# Antibody Fv replacements against a bacterial four-helix bundle copper-binding protein

Target sequence: MIDMSSNNDCPHCCRECIDICTLCAQAVARNSRNLAAICALCADICDWCAEQCGAHDHEHCRKCAEACRACAESCREMAA

Starting Fv, with VH and VL each numbered sequentially: VH: QVQLTESGPGLVAPSQSLSITCTVSGFLMLVYRFHWVRQPPGKGLEWLVVIYQFDRKYYNSALKSRLSISKDNSKSQVFLKMNSLQTDDTAMYYCARDDPSDYWGQGTTLTVSS VL: DIELTQSPATLSVTPGDSVSLSCRASQSVFYELHWYQQKSHESPRLLIKYADTLESGIPSRFSGSGSGTDFTLSINSVETEDFGMYFCQQDLNSTYTFGGGTKLEIK

Predicted structure:
């Protein structure tokens, strides 16, 4: 079965990455019991979004890719 | 310390299946992606497959029909299965963390021979 | 599929020489190009990510440049521990492709 999730959605997924990264930071701040799961989802979405945005030569897609990578890395650090 | 360790059968007959396991330690597996990459003796690196944190998967298109990847976060393990082995599947098999891959296992050798 | 062509296949140098290794992509990979070192009987080791960013712990004599289709790994003043294979790799669209490698060997 072809993976239908490979459809490029750069501006849309960039917003989702920012939103989940914000949630991850808030979860850290309140010592959430769900921190590992929240940060894993954040890293998953942002790693994926970075790949979608990085495949385009539009400037805002590249900036989104860079932001998503930074967010994913922050989530991995916060989960640690 | 971050560590990845592959284990597999070593020697397998043609037409049989490969099953290899990557066991990881020293980091939270849940937040990373994992890859399998192979290297035939004296040759270059060939990427096989990646698994994302929530089981998104992408395969080398030439090998997709023969490959399966899965993981078990509670056991800190990533699994590779490959069917219908032939002699040209003889290679060192590596697991690696993330994209680009910052940590690699030591590899496990697979020889496919009658 | 994106093909990566590395040149030269073998580069023979004396320690202290400065060298450049080339990687050419069959289509633009933008900045999604990474470099690995592999010494004999060892696993690959990440050197450079996103064309020009040095991985933590890698000596500053290594550097990367380029974008699009043409990329270069440079080693300023090669040391004896630098001999081995060098591979470029792209990961556009969540799939990896590796170049065929450049062997750096002692003259």
């Amino acid at each position: 079965m072809i993976d239908m999730s490979s459809n490029n959605d750069c501006p849309h997924c960039c917003r989702e990455c920012i939103d989940i990264c914000t949630l991850c930071a808030q979860a850290v701040a309140r010592n959430s019991r769900n921190l590992a799961a929240i940060c894993a989802l954040c890293a998953d979405i942002c790693d994926w979004c970075a790949e979608q945005c990085g495949a385009h030569d539009h400037e805002h897609c590249r900036k989104c890719a860079e932001a998503c990578r930074a967010c994913a890395e922050s989530c991995r650090e916060m989960a640690a | 310390q971050v560590q990845l360790t592959e284990s597999g059968p070593g020697l397998v007959a043609p037409s049989q299946s490969l099953s290899i396991t990557c066991t990881v330690s020293g980091f939270l597996m849940l937040v990373y992606r994992f890859h399998w990459v192979r290297q035939p003796p004296g040759k270059g690196l060939e990427w096989l497959v990646v698994i994302y944190q929530f089981d998104r998967k992408y395969y080398n298109s030439a090998l997709k029909s023969r490959l399966s990847i899965s993981k078990d976060n509670s056991k800190s393990q990533v699994f590779l299965k490959m069917n219908s082995l032939q002699t040209d599947d003889t290679a060192m098999y590596y697991c690696a963390r993330d994209d680009p891959s910052d940590y690699w296992g030591q590899g496990t050798t697979l020889t496919v021979s009658s | 599929d994106i093909e990566l062509t590395q040149s030269p296949a073998t580069l023979s140098v004396t320690p202290g020489d400065s060298v450049s290794l080339s990687c050419r992509a069959s289509q633009s990979v933008f900045y999604e190009l990474h470099w690995y070192q592999q010494k004999s009987h060892e696993s690959p080791r990440l050197l450079i990510k996103y064309a020009d960013t040095l991985e933590s712990g890698i000596p500053s004599r290594f550097s990367g440049s380029g974008s699009g289709t043409d990329f270069t790994l440079s080693i300023n003043s090669v040391e004896t521990e630098d001999f081995g294979m060098y591979f470029c790799q792209q990961d556009l669209n969540s799939t990896y492709t590796f170049g065929g490698g450049t062997k750096l060997e002692i003259k």

All structures and binding outcomes here are predictions drawn from models of the interface, and none is measured.

## Candidate 1: VH L30I + Y52K

With L30I in CDR-H1 and Y52K in CDR-H2, the Fv is a better predicted binder than the starting design. VH I30 rests against target A36 and A40, as the leucine does. The larger change is at VH 52, where a tyrosine lying against target D47 and W48 gives way to a lysine that forms a salt bridge with target E51.

Elsewhere, VL D52 gains a salt bridge with target R62. VH Q53 loses touch with target A43, and the backbone hydrogen bonds from VH Q53 and F54 to target D44 disappear. A positive charge plausibly suits this acidic stretch of helix, although the lysine is not tested alone. Both replacements enter the running best.

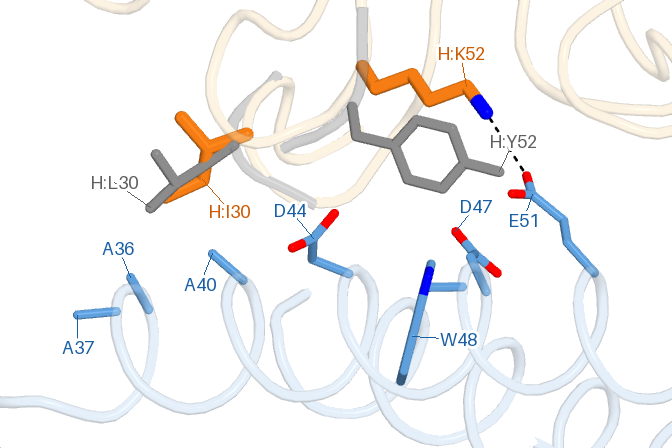
VH Y52K and L30I near target A36, A40, D47, W48 and E51, with old side chains in gray, new ones in orange and target residues in blue. Only one of the repeated predictions is pictured each time, with dashes for its possible hydrogen bonds; the text follows the consensus of the predictions, so the two can differ.

## Candidate 2: VH V31P + R56Y

Predicted affinity decreases sharply when V31P in CDR-H1 is combined with R56Y in CDR-H2. The model cannot place this candidate reliably, so only the old contacts offer clues. In the running best, VH V31 sits against target C39, A40 and R76, with a backbone hydrogen bond to R76, and VH R56 forms a salt bridge with target D44. Proline restricts the backbone and tyrosine removes a complementary charge, so either could be responsible. Neither is kept.

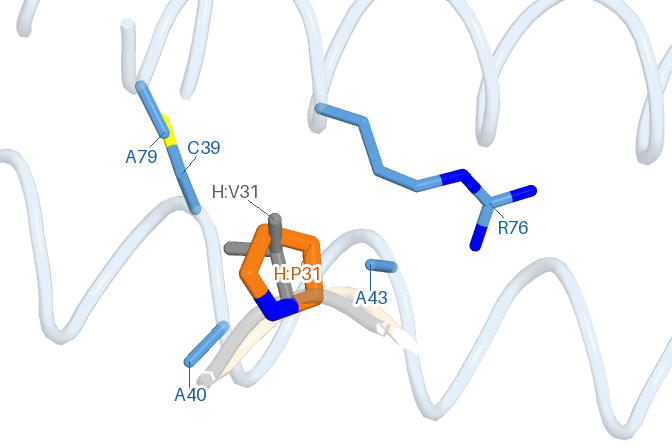
VH V31P laid onto the earlier design's pose, beside target C39, A40 and R76.

## Candidate 3: VH F54L + D98N

F54L in CDR-H2 and D98N in CDR-H3 together increase predicted affinity. VH F54 covers target A40, L41 and D44, whereas the smaller leucine touches only D44. VH D98 forms a salt bridge with target R76 but also lies near the like charge of target D47. The neutral asparagine just grazes R76.

VH Q53 regains its contact with target A43, and VH V31 loses its backbone hydrogen bond to target R76. Relief of repulsion near D47 may outweigh the lost salt bridge, or leucine may let its loop settle better. The pair is carried forward as the running best.

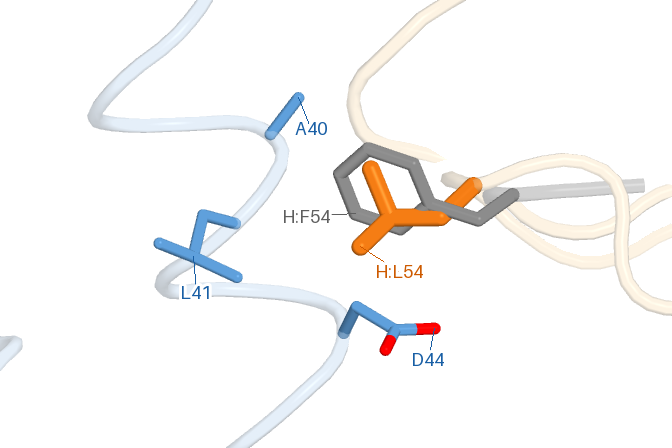
VH F54L with target A40, L41 and D44.

## Candidate 4: VH R33D + L54D

The candidate carrying R33D in CDR-H1 and L54D in CDR-H2 is a far poorer predicted binder. No dependable pose emerges for it. In the running best, VH R33 forms salt bridges with target D47 and E51, and VH L54 leans on target D44. Each replacement would put a carboxylate in front of an acidic surface, so repulsion is a likely cause, though its share at each position is unknown. The running best stands.

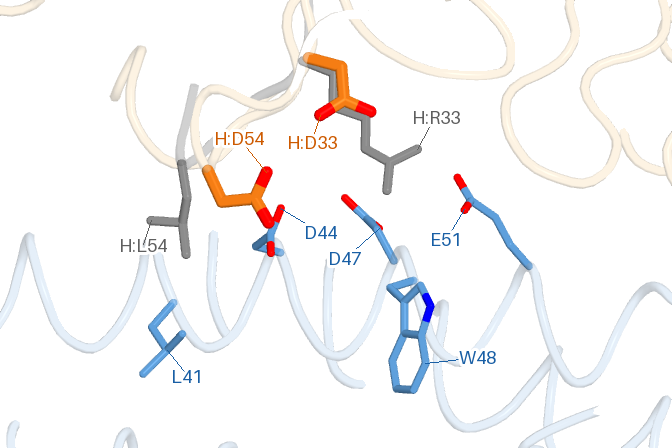
VH R33D and L54D laid onto the earlier design's pose, near target D44, D47 and E51.

## Candidate 5: VH Y32S + R33K

Predicted affinity is much lower with the neighboring CDR-H1 replacements Y32S and R33K. VH K33 preserves the salt bridges to target D47 and E51 and also lies against D47. VH S32, however, hardly reaches target R76, on which the tyrosine rests. VH N98 comes into contact with R76, while VL E32 leaves target G54.

An aromatic ring offers arginine a broad surface that serine cannot, which makes the missing tyrosine a reasonable suspect. Lysine may also be an imperfect substitute for the wider charged group of arginine. Both replacements are dropped.

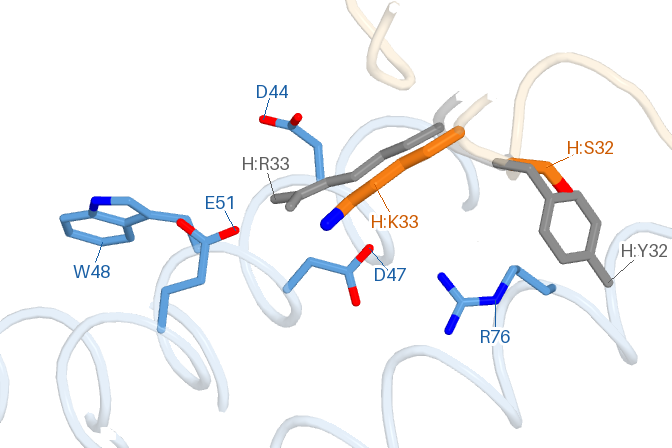
VH R33K and Y32S with target D47, E51 and R76.

## Candidate 6: VH Q53I + VL F30E

Combining Q53I in CDR-H2 with F30E in CDR-L1 gives a large decrease in predicted affinity. The candidate's placement is too uncertain to read new contacts from. In the running best, VH Q53 fits against target A43 and D44 and hydrogen bonds to target D47, a bond the isoleucine side chain cannot make. VL F30 covers target A55 and the loop residues H56 and D57, where glutamate would bring a negative charge toward D57. Either effect could matter, and neither replacement is retained.

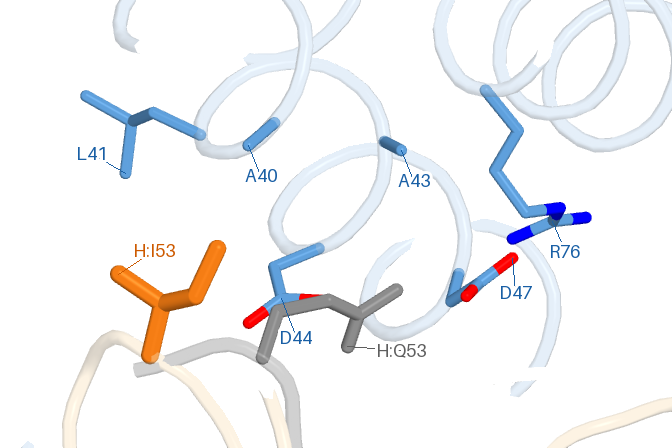
VH Q53I among target A43, D44 and D47.

## Candidate 7: VL Y31S + E32Q

Y31S and E32Q, both in CDR-L1, leave predicted affinity essentially unchanged. VL Y31 lies against target R62, and the serine makes no lasting contact. VL Q32 touches target G54 like the glutamate and shows a hydrogen bond to target R69. That bond may offset the lost ring contact, or both may contribute little. The running best keeps VL Y31 and E32.

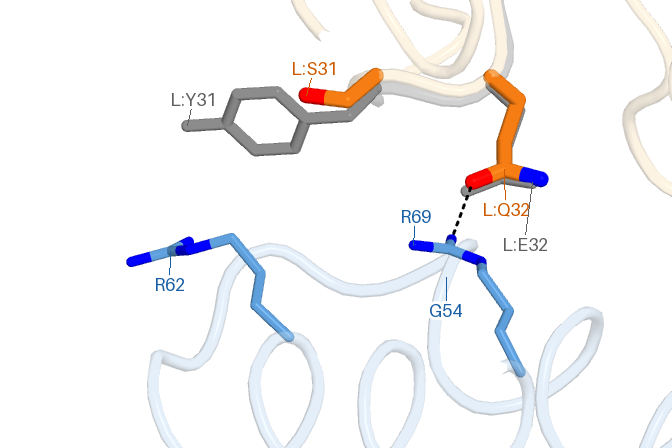
VL E32Q and Y31S with target G54, R62 and R69.

## Candidate 8: VH Y32I + N98S

With Y32I in CDR-H1 and N98S in CDR-H3, the Fv is a poorer predicted binder. VH I32 still meets target R76, but VH S98 gives up the asparagine's faint contact with it. As in candidate 5, a decrease accompanies removal of the ring at VH 32, suggesting that R76 prefers a flat aromatic partner. Both candidates carry another replacement, so this remains an inference. The pair is set aside.

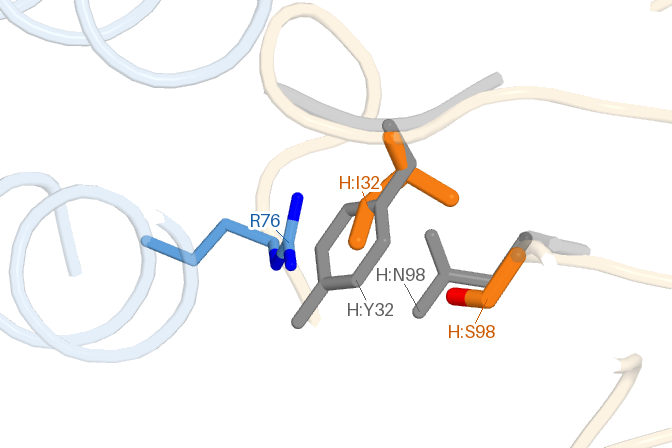
VH Y32I and N98S beside target R76.

## Candidate 9: VL F30V + D91E

Predicted affinity is higher with F30V in CDR-L1 and D91E in CDR-L3. VL V30 touches target A55, H56 and D57, just as the phenylalanine does, so a compact hydrophobic side chain appears sufficient where this helix runs into a loop. Neither aspartate nor glutamate at VL 91 holds a steady contact in this comparison. The contacts do not explain the gain or show which replacement supplies it. Both join the running best.

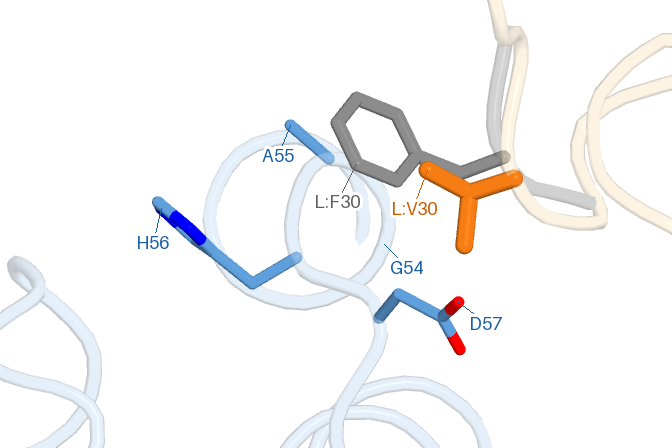
VL F30V against target G54, A55, H56 and D57.

## Candidate 10: VH D55G + S101M

D55G in CDR-H2 and S101M in CDR-H3 decrease predicted affinity. Neither position engages the target consistently, before or after. The differences appear elsewhere: VH R33 no longer lies against target D47, and VH R56 loses its salt bridge with target D44. Glycine could loosen CDR-H2, or methionine could disturb CDR-H3, but any such indirect effect is conjecture. The running best is unchanged.

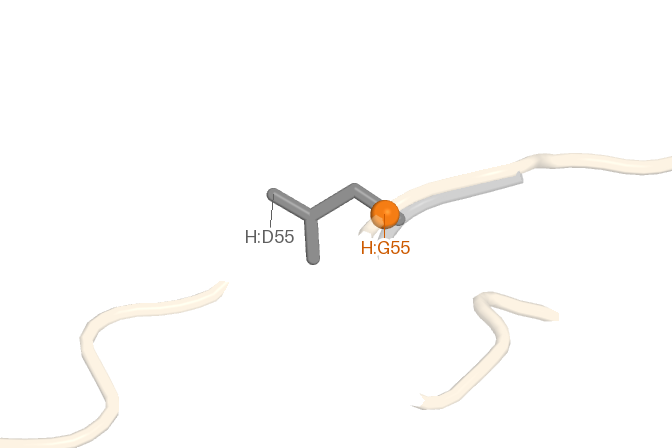
VH D55G, with no target residue close enough to be drawn.

## Candidate 11: VH M29L + VL T95P

Predicted affinity stays about level with M29L in CDR-H1 and T95P in CDR-L3. The old and new side chains all lack stable target contacts. VH L28 loses touch with target A79, and the salt bridge between VH R56 and target D44 is again absent. Its loss alone therefore seems unlikely to explain the decrease in candidate 10. Neither replacement is adopted.

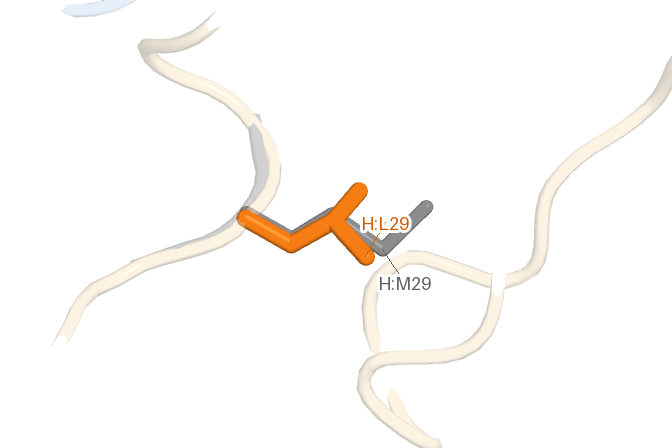
VH M29L, with no target residue within drawing distance.

## Candidate 12: VH V31G + VL Y50K

V31G in CDR-H1 and Y50K in CDR-L2 make a much poorer predicted binder. VH G31 forms a backbone hydrogen bond to target R76 but has no side chain to replace the valine's packing against target C39, A40 and R76. VL Y50 lies along target R69 and hydrogen bonds to it. The lysine stays in contact, but loses that bond and sets one positive charge beside another. Lost packing and added repulsion are both credible causes, and the pair is discarded.

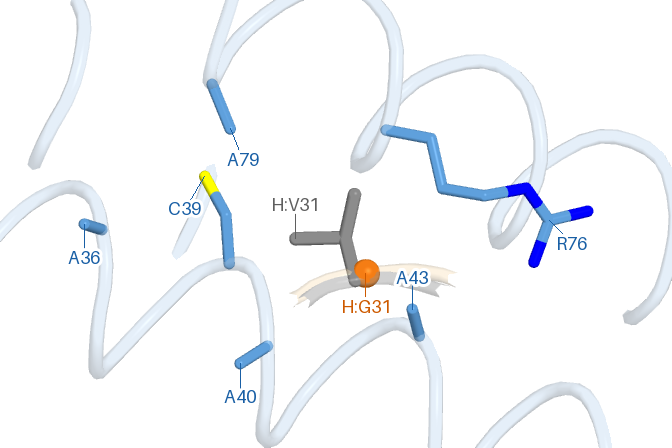
VH V31G near target C39, A40 and R76.

## Candidate 13: VH Q53R + VL Y50D

Predicted affinity falls steeply with Q53R in CDR-H2 and Y50D in CDR-L2. The model finds no convincing arrangement for the complex. By charge alone, both look suitable, since VH 53 faces target D44 and D47 and VL 50 faces target R69. However, arginine may be too large for the space glutamine occupies beside target A43, and aspartate lacks the reach and flat surface of tyrosine. Fit may matter more than charge at one or both positions. The running best remains.

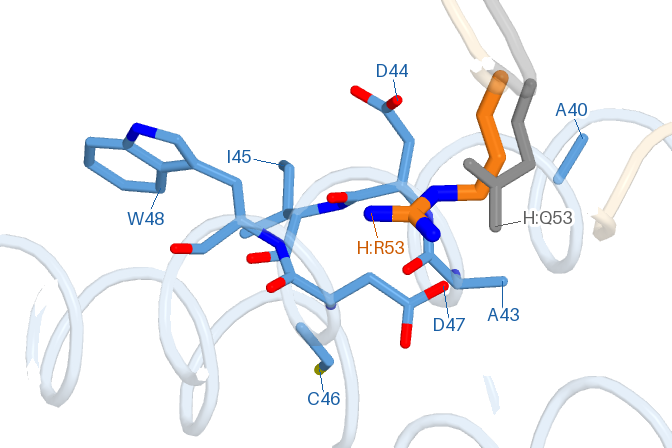
VH Q53R laid onto the earlier design's pose, among target A43, D44 and D47.

## Candidate 14: VH M29L + D99S

Pairing M29L in CDR-H1 with D99S in CDR-H3 makes no appreciable difference to predicted affinity. VH 29 has no regular target contact with either side chain. VH D99 sits near the like charge of target E51, and serine removes that pairing without adding a contact. The repulsion may be mild, perhaps because VH R33 and K52 already pair with E51. Neither replacement is carried forward.

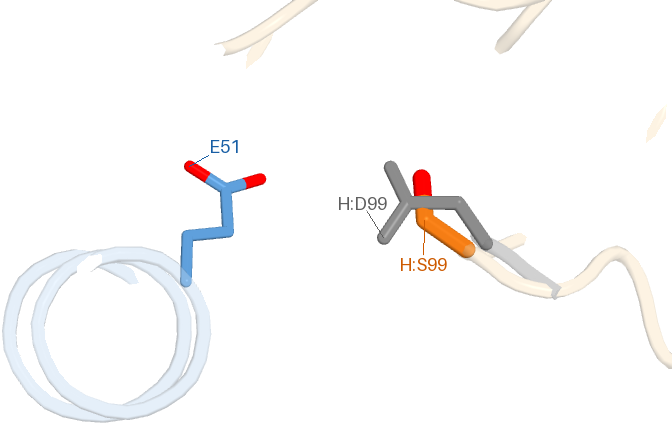
VH D99S beside target E51.

## Candidate 15: VH D99S + VL N93G

With D99S in CDR-H3 and N93G in CDR-L3, predicted affinity is about the same as for the running best. VH S99 again removes the charge near target E51, while VL 93 has no persistent contact in either form. VL Y96 gains a hydrogen bond to target E51, but VH R33 loses its packing and salt bridge with target D47, and VH R56 its salt bridge with target D44. These shifts may balance, although the contacts alone cannot establish that. The running best is retained.

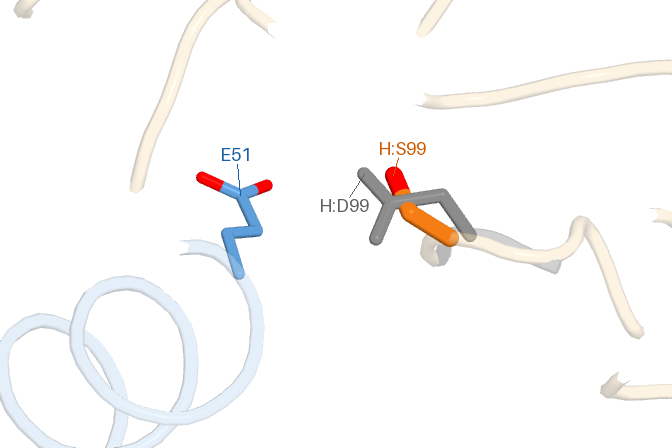
VH D99S and nearby target E51.

## The resulting Fv

Candidate 9 is the best overall and a far better predicted binder than the starting design, with a confidently modeled interface. It carries VH L30I + Y52K + F54L + D98N and VL F30V + D91E.

Final sequence: VH: QVQLTESGPGLVAPSQSLSITCTVSGFLMIVYRFHWVRQPPGKGLEWLVVIKQLDRKYYNSALKSRLSISKDNSKSQVFLKMNSLQTDDTAMYYCARNDPSDYWGQGTTLTVSS VL: DIELTQSPATLSVTPGDSVSLSCRASQSVVYELHWYQQKSHESPRLLIKYADTLESGIPSRFSGSGSGTDFTLSINSVETEDFGMYFCQQELNSTYTFGGGTKLEIK

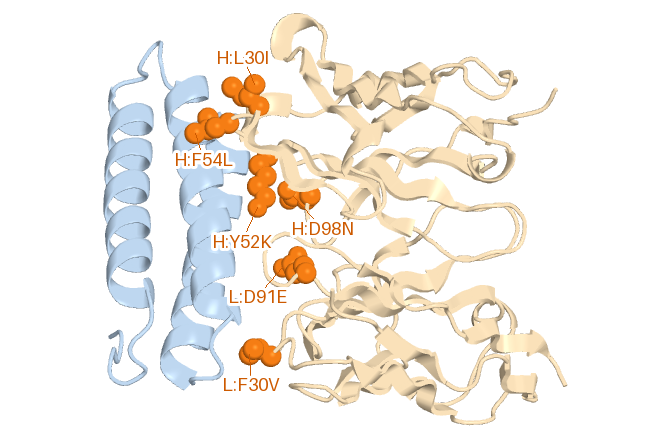
The whole final complex, with the target in pale blue, the Fv in pale orange and side chains that differ from the start as orange spheres.

## What the predictions favor on this target

Because replacements come in pairs, preferences at single positions are inferred. The predictions favor positive side chains facing the acidic helix: VH R33 at target D47 and E51, and VH K52 at E51. VH R56 pairs with target D44, though that bridge appears dispensable. Among these charges, they favor a neutral hydrogen-bonding glutamine at VH 53, leucine at VH 54 and an uncharged asparagine at VH 98.

The target's arginines appear to suit tyrosines, with VH Y32 on R76 and VL Y50 on R69. In the final model, VL E32 and D52 add salt bridges to target R69 and R62, respectively. Modest hydrophobic side chains cover the rest: VH I30 and V31 around target A40, and VL V30 and L92 around target A55.

The predictions argue against acidic side chains at VH 33 and 54 or VL 30, proline or glycine at VH 31, and removing the rings at VH 32 and VL 50. They also disfavor isoleucine or arginine at VH 53, so complementary charge should be weighed together with size and shape.